The target is a stress-response A/B barrel domain-containing protein from Rubrobacteraceae, possibly just one domain of it. The site spans two stretches of its chain: one runs from a strand through a loop into a helix, and the other is an extended loop with its flanking strands. The binder is an antibody Fv. All structures and binding outcomes here are computed, and none comes from an assay.

Target sequence: MVDHLVLFTVKGDARAEDVEDLLASLQGLKKEIPDVIDLSVGENFSERAQGYTHGLFARFRTVDDLRSYISHPEHLAVVEKLDALTTGRLVVDYDHEL

Starting Fv: VH: EVQLQESGPGLAKPSQTLSLTCSVTGSSITSGAWNWIRKFPGNKLEYMGYIRSGGITNYNPSLKSQISITRDTSKNHYYLQLNSVTTEDTATYYCARLLFYYRSFYVWGTGTTVTVSS VL: DIVLTQSPASLPVSLGQRATISCRASKSLSLDGRNILHWYQQKPGQPPKPLIYLAEYLESGVPARFSGSGSGTDFTLNIHPVEEEDAATYYCQHFLEGQSTFGGGTKLEIK

Computed backbone of the complex, before any changes:
Amino acid sequence: MVDHLVLFTVKGDARAEDVEDLLASLQGLKKEIPDVIDLSVGENFSERAQGYTHGLFARFRTVDDLRSYISHPEHLAVVEKLDALTTGRLVVDYDHEL
Amino acid sequence: EVQLQESGPGLAKPSQTLSLTCSVTGSSITSGAWNWIRKFPGNKLEYMGYIRSGGITNYNPSLKSQISITRDTSKNHYYLQLNSVTTEDTATYYCARLLFYYRSFYVWGTGTTVTVSS
Amino acid sequence: DIVLTQSPASLPVSLGQRATISCRASKSLSLDGRNILHWYQQKPGQPPKPLIYLAEYLESGVPARFSGSGSGTDFTLNIHPVEEEDAATYYCQHFLEGQSTFGGGTKLEIK
Repeated sequence: MVDHLVLFTVKGDARAEDVEDLLASLQGLKKEIPDVIDLSVGENFSERAQGYTHGLFARFRTVDDLRSYISHPEHLAVVEKLDALTTGRLVVDYDHEL
Repeated sequence: EVQLQESGPGLAKPSQTLSLTCSVTGSSITSGAWNWIRKFPGNKLEYMGYIRSGGITNYNPSLKSQISITRDTSKNHYYLQLNSVTTEDTATYYCARLLFYYRSFYVWGTGTTVTVSS
Repeated sequence: DIVLTQSPASLPVSLGQRATISCRASKSLSLDGRNILHWYQQKPGQPPKPLIYLAEYLESGVPARFSGSGSGTDFTLNIHPVEEEDAATYYCQHFLEGQSTFGGGTKLEIK
């Protein structure tokens, strides 16, 4: 199993409606991309956030499935929204046997 | 497009439990934080608390012995219960959505006024 | 608890002039380079309307004659030029340390 963690920071001038659309689009990738075992995205409620406003979790069977997801047209379309609305992101990918 | 609407009894008697409903459309209450705020007759605003994902609550410490916030995710409603009310609880009650990433109340309901008198 | 102190409590102003409303916090409202201080406008019979968030950003549909500034503990809402429709009560708000508090309000009145 491979878990894909993404922390991202929404721009201070981003409109709430556009951020809601981004989050809905990210959540929708679970249904649109068969390789996704599980996916969640949400607002960071911690005050120990180091400026990251949101987190995304996704799970895949293999590294090759993760790579396929990253290059998938549906994912690339959502990344365009993400790039327009955020100032940065941090990615952690790791293996496990859960 | 997110809309919130409060409903409640309008009148309550001292020592009763006040029960209010917030009906939410345009977003699921299973994500984000959903709040109660009240305005007293003197125009002071008081934050009361929220319910967020997983049914986790956060209450104003001054209300902790009286307040309960619950939800019904199938109806997309959340509720305020305030036990043992007094005339000091006379206020206009608002529900509101908190955006955690700004920590601001982005959308408010229209408010419902509750008068507590004998 | 973080206390927000607004001044003045009542602000009479002539049409076309500048209105300046102060909000002071008992602790810094800075979190990760952002000022967690928001402004709301409330007219009689209406709910509070979001006006300015993160001290400086205008909410959608808010006229450019509204502006917010400040950092740390001292914040200001400016309205210039003041129009008749601006008669309202204005509140500052924070949400830090697991709690939210509001300022006591500033009632803007047109002379």

H: and L: mark the binder's heavy and light chains, each numbered sequentially rather than by an antibody scheme. Residues without a prefix belong to the target. Each design is compared with the working design, the best so far, which is initially the starting Fv.

## Design 1: L:Y57L + L:G98Y

L:Y57, in CDR-L2, rests against G12 and D13, while L:G98, in CDR-L3, only grazes E47. Basically, the pair pushes predicted binding sharply downward, and the working design stays. No reliable pose emerges, so the cause is a guess: leucine may cover the loop less well than a flat ring, or tyrosine may not fit where glycine sits.

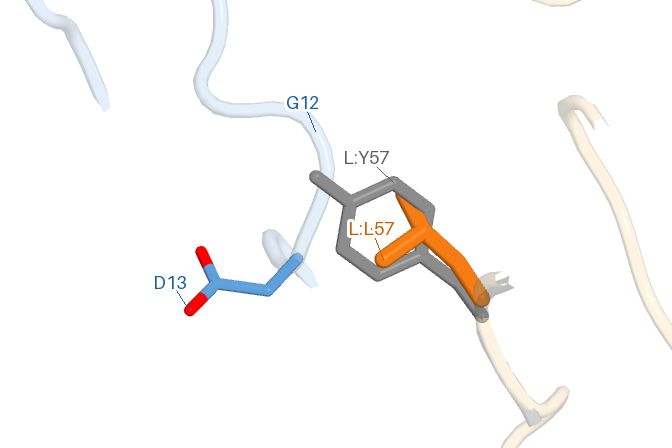
L:Y57L near G12 and D13, with the variant laid onto the earlier pose, the old side chain gray, the new one orange and target residues blue. Only one of the repeated predictions is pictured each time, with dashes for its possible hydrogen bonds; the text counts only contacts that most of the models share.

## Design 2: H:Y102I + L:D32N

H:Y102, in CDR-H3, lies against G12 and hydrogen bonds to the backbone of K11, G12 and A14. L:D32, in CDR-L1, touches Q50 and G51 and bonds to the G51 backbone. Once these substitutions are introduced, the Fv is predicted to bind about as well as before, and neither is kept.

Isoleucine makes no lasting contact, and asparagine retains only the packing. New hydrogen bonds, from the H:Y101 backbone to E43 and from L:S60 to R15, may offset the losses.

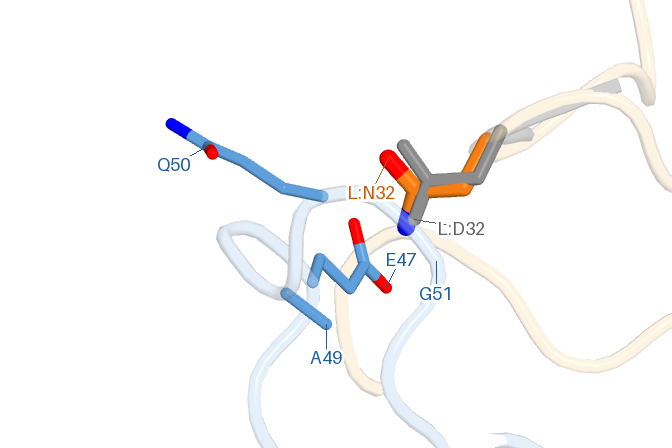
L:D32N beside E47, A49, Q50 and G51.

## Design 3: L:L54N + L:Y57I

Both positions are in CDR-L2, where L:L54 brushes G12 and L:Y57 covers G12 and D13. Think of this pair as a downgrade to predicted binding, so it is dropped.

Asparagine remains peripheral, and isoleucine reaches only D13. H:Y102 also loses its bond to K11, and H:R103 loosens its hold on F45 and E47, suggesting that a change here can unsettle CDR-H3.

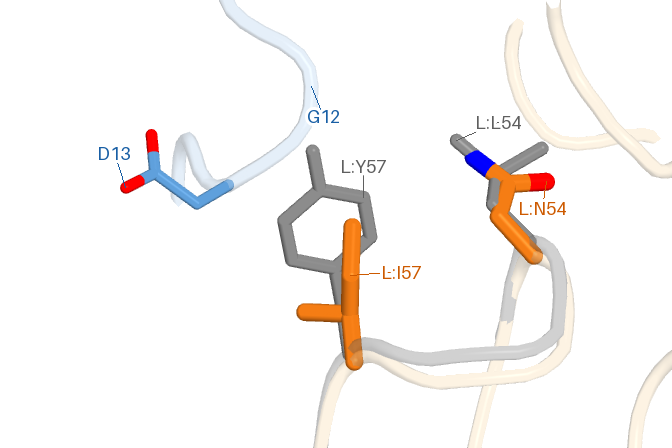
L:Y57I and L:L54N next to G12 and D13.

## Design 4: H:G32R + H:L99R

H:G32, in CDR-H1, just reaches E43, and H:L99, in CDR-H3, skims A16, E20 and E43. Here the two arginines lower predicted binding and are not kept.

H:R32 forms salt bridges with E20 and E43, while H:R99 stays marginal. However, H:Y101 loses its packing on V10 and V19, and H:Y102 its bond to A14. The new charge pairs probably fail to repay a poorer fit of CDR-H3.

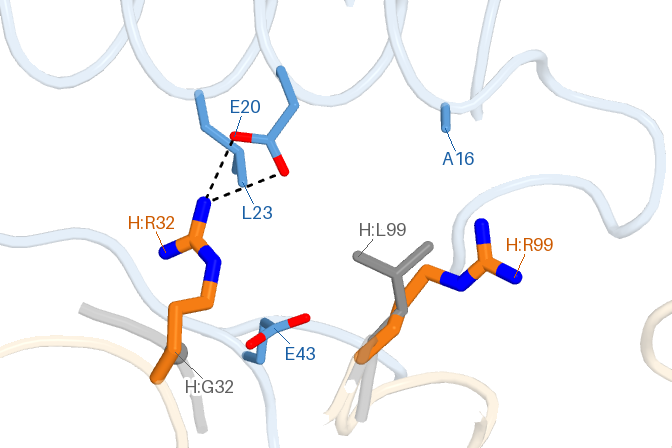
H:G32R and H:L99R with A16, E20, L23 and E43.

## Design 5: H:R52V + L:Y53F

H:R52, in CDR-H2, leans on F45, and the framework residue L:Y53 hydrogen bonds to the G12 backbone. Placed in the working design, these substitutions shift predicted binding very unfavorably and are discarded.

The complex has no dependable pose. Phenylalanine lacks the hydroxyl for that hydrogen bond, and valine may be too short to reach F45, so either could be responsible.

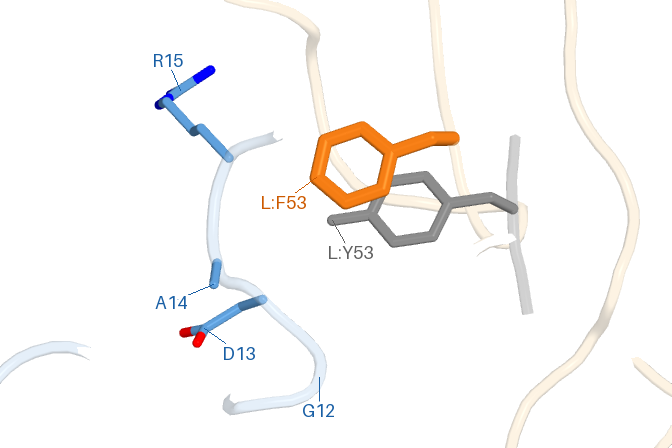
L:Y53F alongside G12, D13, A14 and R15.

## Design 6: H:Y102R + L:R34N

H:Y102 bonds to the backbone of K11, G12 and A14, and L:R34, in CDR-L1, to that of V10. Basically, this combination pushes predicted binding upward, and it becomes the working design.

H:R102 keeps only the A14 bond, and L:N34 has no consistent contact. The H:Y101 backbone bond to E43 and the L:S60 bond to R15 appear, but they also did in design 2, so the contacts don't fully explain the gain. Arginine may simply suit this acidic site.

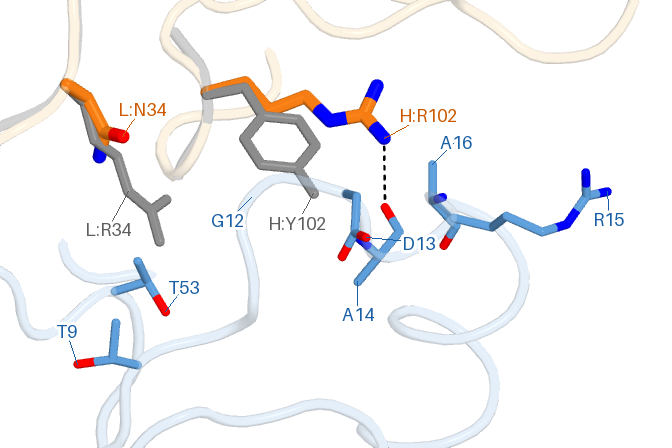
H:Y102R and L:R34N with T9, the G12 to A16 stretch and T53.

## Design 7: H:R97Y + H:F100L

In CDR-H3, H:R97 forms a salt bridge with E20, while H:F100 sits against E43 and F45 and bonds to E43 through its own backbone. Once both are replaced, the Fv becomes a weaker predicted binder, so the working design stands.

Tyrosine finds no stable partner, leucine keeps E43 but loses F45, and H:R102 lets go of A14. The missing salt bridge and aromatic packing are both plausible causes.

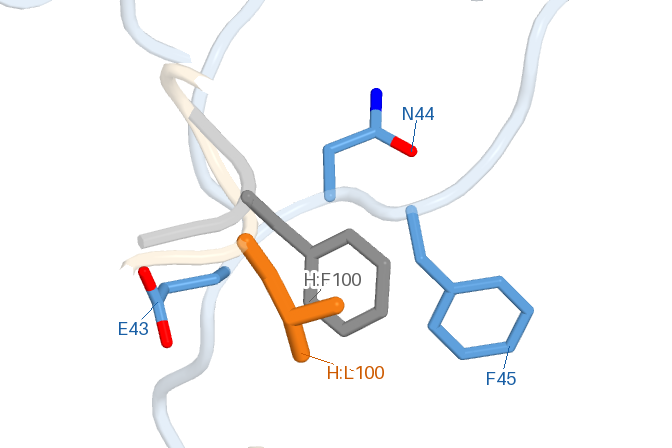
H:F100L at E43, N44 and F45.

## Design 8: H:Y101V + L:Y57H

H:Y101 nestles among V19, E43, T53 and H54, with a backbone bond to E43, and L:Y57 lies over G12 and D13. Think of these substitutions as a major downgrade to predicted binding, and neither carries forward.

No trustworthy pose is found. Valine probably leaves much of the tyrosine's space empty, though the histidine may contribute too.

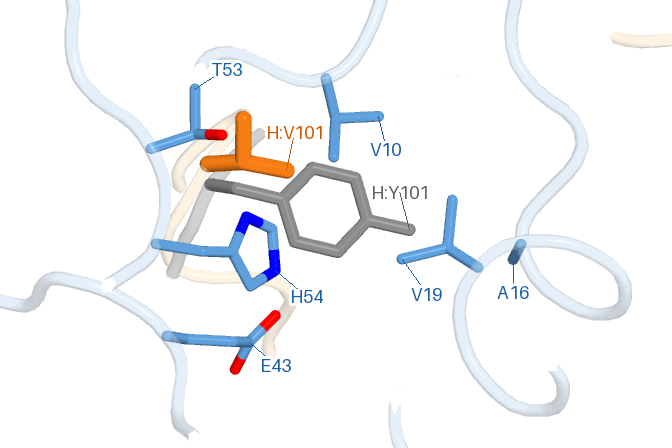
H:Y101V among V10, A16, V19, E43, T53 and H54.

## Design 9: H:F100V + H:Y101P

These neighbors both bond to E43 through their backbones, with H:F100 reaching F45 and H:Y101 reaching V19, T53 and H54. Here the pair lowers predicted binding steeply and is set aside.

The pose is too uncertain to read. Both aromatic rings are gone, and proline restricts the backbone and has no amide hydrogen to donate, which likely disrupts the loop.

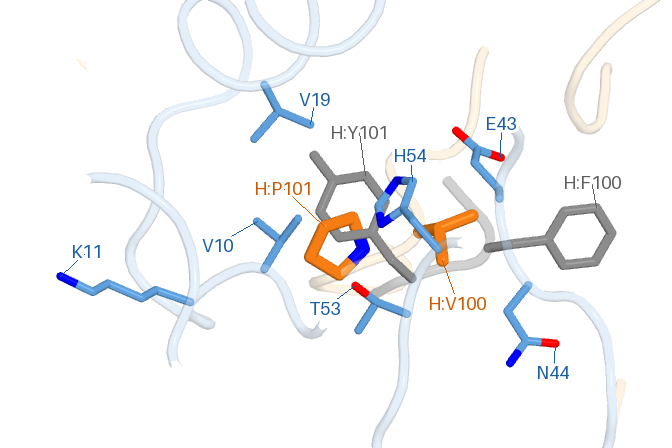
H:Y101P and H:F100V with V10, V19, E43, T53, H54 and nearby residues.

## Design 10: H:L99H + L:E97D

H:L99 makes only glancing contact with A16 and E43, and L:E97, in CDR-L3, bonds to E47 through its backbone. In the working design, this pair shifts predicted binding strongly for the worse, so it is not adopted.

There is no convincing pose, and the old contacts explain little. H:L99 may help shape CDR-H3, or the shorter aspartate may hold its charge awkwardly near E47.

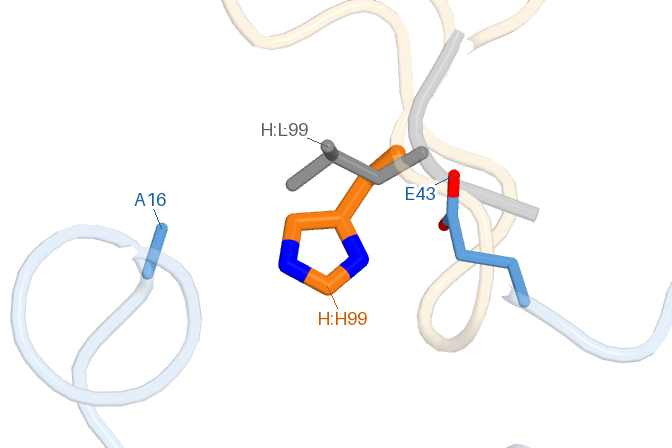
H:L99H near A16 and E43, with the variant laid onto the earlier pose.

## Design 11: H:F100E + L:G98P

H:F100 contacts E43 and F45, while L:G98 sits at the fringe of E47. Basically, these substitutions push predicted binding far downward and are dropped.

Glutamate retains the packing and backbone bond but puts a negative charge beside E43, and proline makes no regular contact. H:Y101 loses V19 and its E43 bond, and H:R102 loses A14. Repulsion is a likely cause, although proline could also distort CDR-L3.

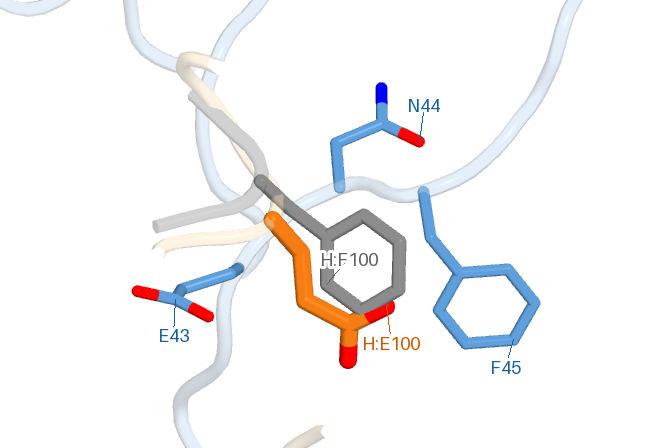
H:F100E at E43, N44 and F45.

## Design 12: L:L31H + L:Y57R

L:L31, in CDR-L1, rests on E47, and L:Y57 on G12 and D13. Once the pair is introduced, the Fv becomes a weaker binder in the prediction, and the working design is unchanged.

Arginine packs against G12 and bonds to its backbone but gives up D13, while histidine hardly reaches E47. H:R103 loses its S46 bond and E47 packing, and L:D32 slips off Q50. Those losses probably outweigh the new bond.

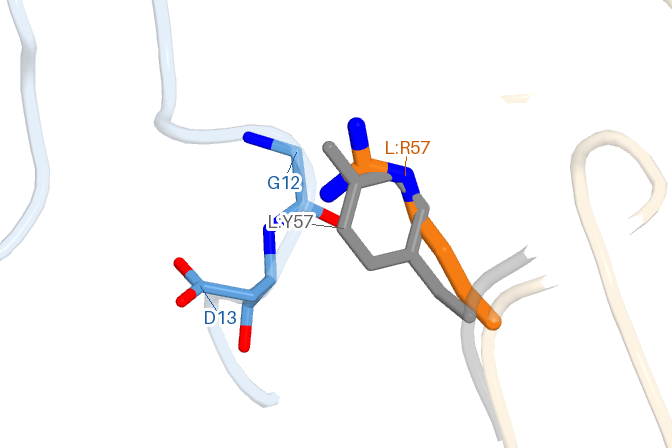
L:Y57R next to G12 and D13.

## Design 13: H:F100W + L:E97N

H:F100 lies against E43 and F45, and the backbone of L:E97 bonds to E47. Think of this pair as an upgrade to predicted binding, and it becomes the working design.

Both new residues keep the old contacts, while H:Y101 loses its backbone bond to E43, so the contacts alone don't account for the gain. Tryptophan may cover F45 more broadly, and asparagine removes a negative charge near E47. Their effects can't be separated.

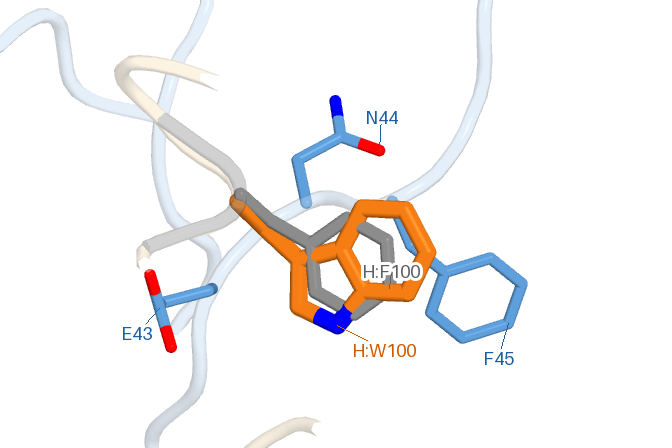
H:F100W at E43, N44 and F45.

## Design 14: H:S27K + L:L31I

H:S27, in CDR-H1, has no persistent target contact, while L:L31 touches E47. Here the substitutions keep predicted binding about steady, and they are not retained.

Lysine gains a salt bridge with E20, but isoleucine loses E47 and H:R103 loses its bond to F45. The gain and losses may roughly cancel.

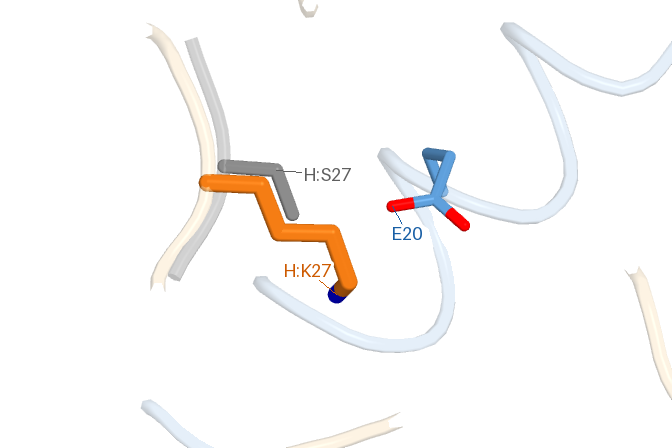
H:S27K with E20.

## Design 15: H:L99W + H:R103D

H:L99 grazes A16 and E43. H:R103, in CDR-H3, bonds to the backbone of F45 and S46, and both packs against E47 and forms a salt bridge with it. Placed in the working design, the pair shifts predicted binding heavily in the unfavorable direction and is discarded.

No credible pose results. Aspartate cannot donate those hydrogen bonds and would likely repel E47, while tryptophan may crowd the loop.

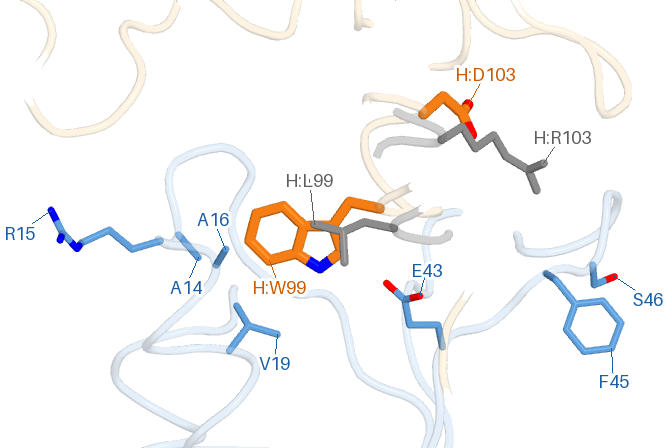
H:L99W and H:R103D with A16, E43, F45, S46 and nearby residues.

## Design 16: H:L99N + H:R103G

Again H:L99 is at the edge of A16 and E43, and H:R103 engages F45, S46 and E47. Basically, this pair pushes predicted binding a long way down, and the working design stays.

The pose is again unresolved. Glycine adds no negative charge, so simply losing the arginine may be enough. H:L99 changes in both designs, however, and could share the blame.

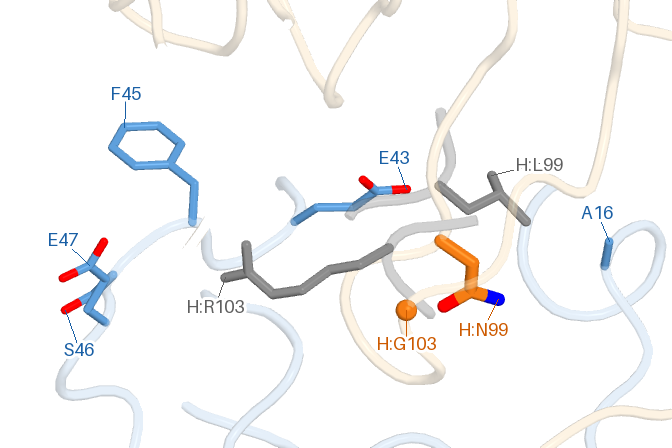
H:R103G and H:L99N with A16, E43, F45, S46 and E47.

## Design 17: L:N34R + L:S60D

L:N34, which this design returns to the original arginine, has no steady partner. L:S60, in CDR-L2, now only brushes R15 and E17. Once the pair is introduced, the Fv becomes a tighter predicted binder, and both substitutions enter the working design.

L:R34 regains its bond to the V10 backbone. L:D60 packs against R15 and forms a salt bridge with it, apparently tolerating the like charge of E17 nearby. Either could drive the gain. The result also hints that H:Y102R was the useful half of design 6.

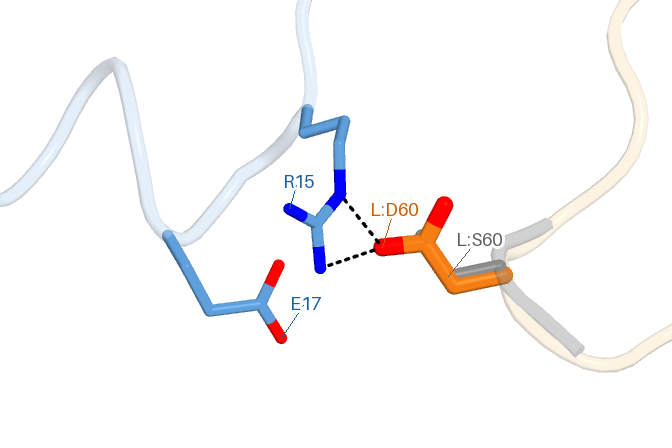
L:S60D beside R15 and E17.

## Design 18: H:R52Y + L:N97H

H:R52 lies against F45, and L:N97 bonds to E47 through its backbone. Think of these substitutions as a downgrade to predicted binding, so neither is kept.

Tyrosine still touches F45, and histidine keeps the backbone bond while adding a hydrogen bond to E47. The contacts don't explain the decline, though losing a positive charge near an acidic surface might.

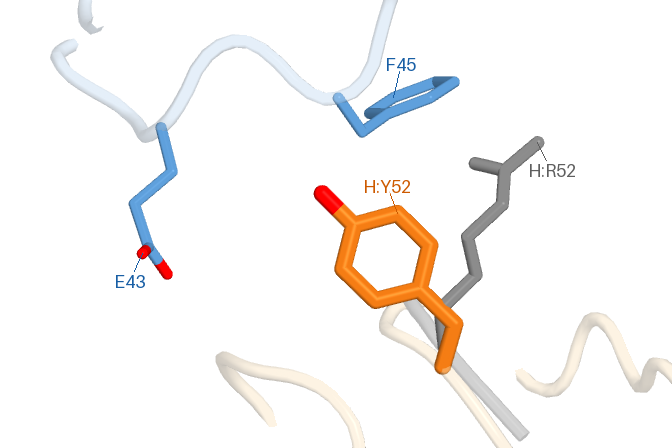
H:R52Y near E43 and F45.

## The final design

Design 17 is the best overall, with a confidently modelled interface and much better predicted binding than the start. Its net substitutions are H:F100W + H:Y102R + L:S60D + L:E97N.

Final Fv: VH: EVQLQESGPGLAKPSQTLSLTCSVTGSSITSGAWNWIRKFPGNKLEYMGYIRSGGITNYNPSLKSQISITRDTSKNHYYLQLNSVTTEDTATYYCARLLWYRRSFYVWGTGTTVTVSS VL: DIVLTQSPASLPVSLGQRATISCRASKSLSLDGRNILHWYQQKPGQPPKPLIYLAEYLEDGVPARFSGSGSGTDFTLNIHPVEEEDAATYYCQHFLNGQSTFGGGTKLEIK

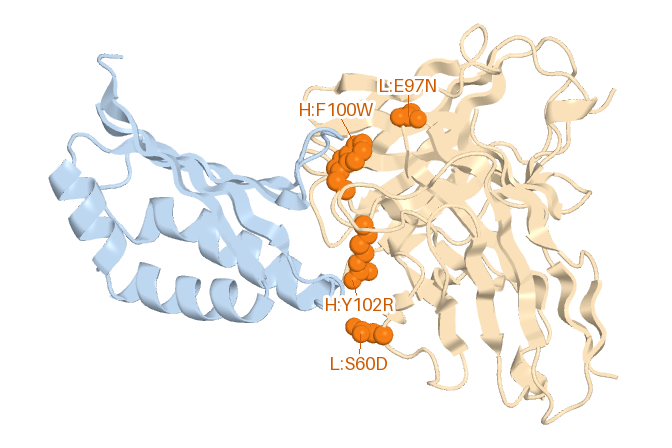
The whole final complex, with the target pale blue, the binder pale orange and side chains that differ from the start as orange spheres.

## What this target wants

Every design changes two positions, so preferences at any one position are inferences. The predictions favor an aromatic CDR-H3 core flanked by arginines: H:W100 against E43 and F45, and H:Y101 among V10, V19, E43, T53 and H54. H:R97 pairs with E20, H:R102 bonds to A14, and H:R103 holds F45, S46 and E47. H:R52 adds packing on F45.

On the light chain, they favor hydrogen-bond donors for the exposed target backbone, with L:R34 at V10 and L:Y53 at G12, plus the ring of L:Y57 over G12 and D13. L:L31 and the neutral L:N97 meet E47, L:D32 meets Q50 and G51, and L:D60 supplies an acid for R15.

The predictions argue against new acidic side chains facing E43 or E47, smaller residues at H:100 and H:101, and removing H:R103. Every design replacing L:Y57, H:R52, H:L99 or L:G98 also fares worse, even though the last two hardly touch the target. An extra salt bridge or hydrogen bond is not enough in itself, and the predictions favor additions that leave CDR-H3 well seated.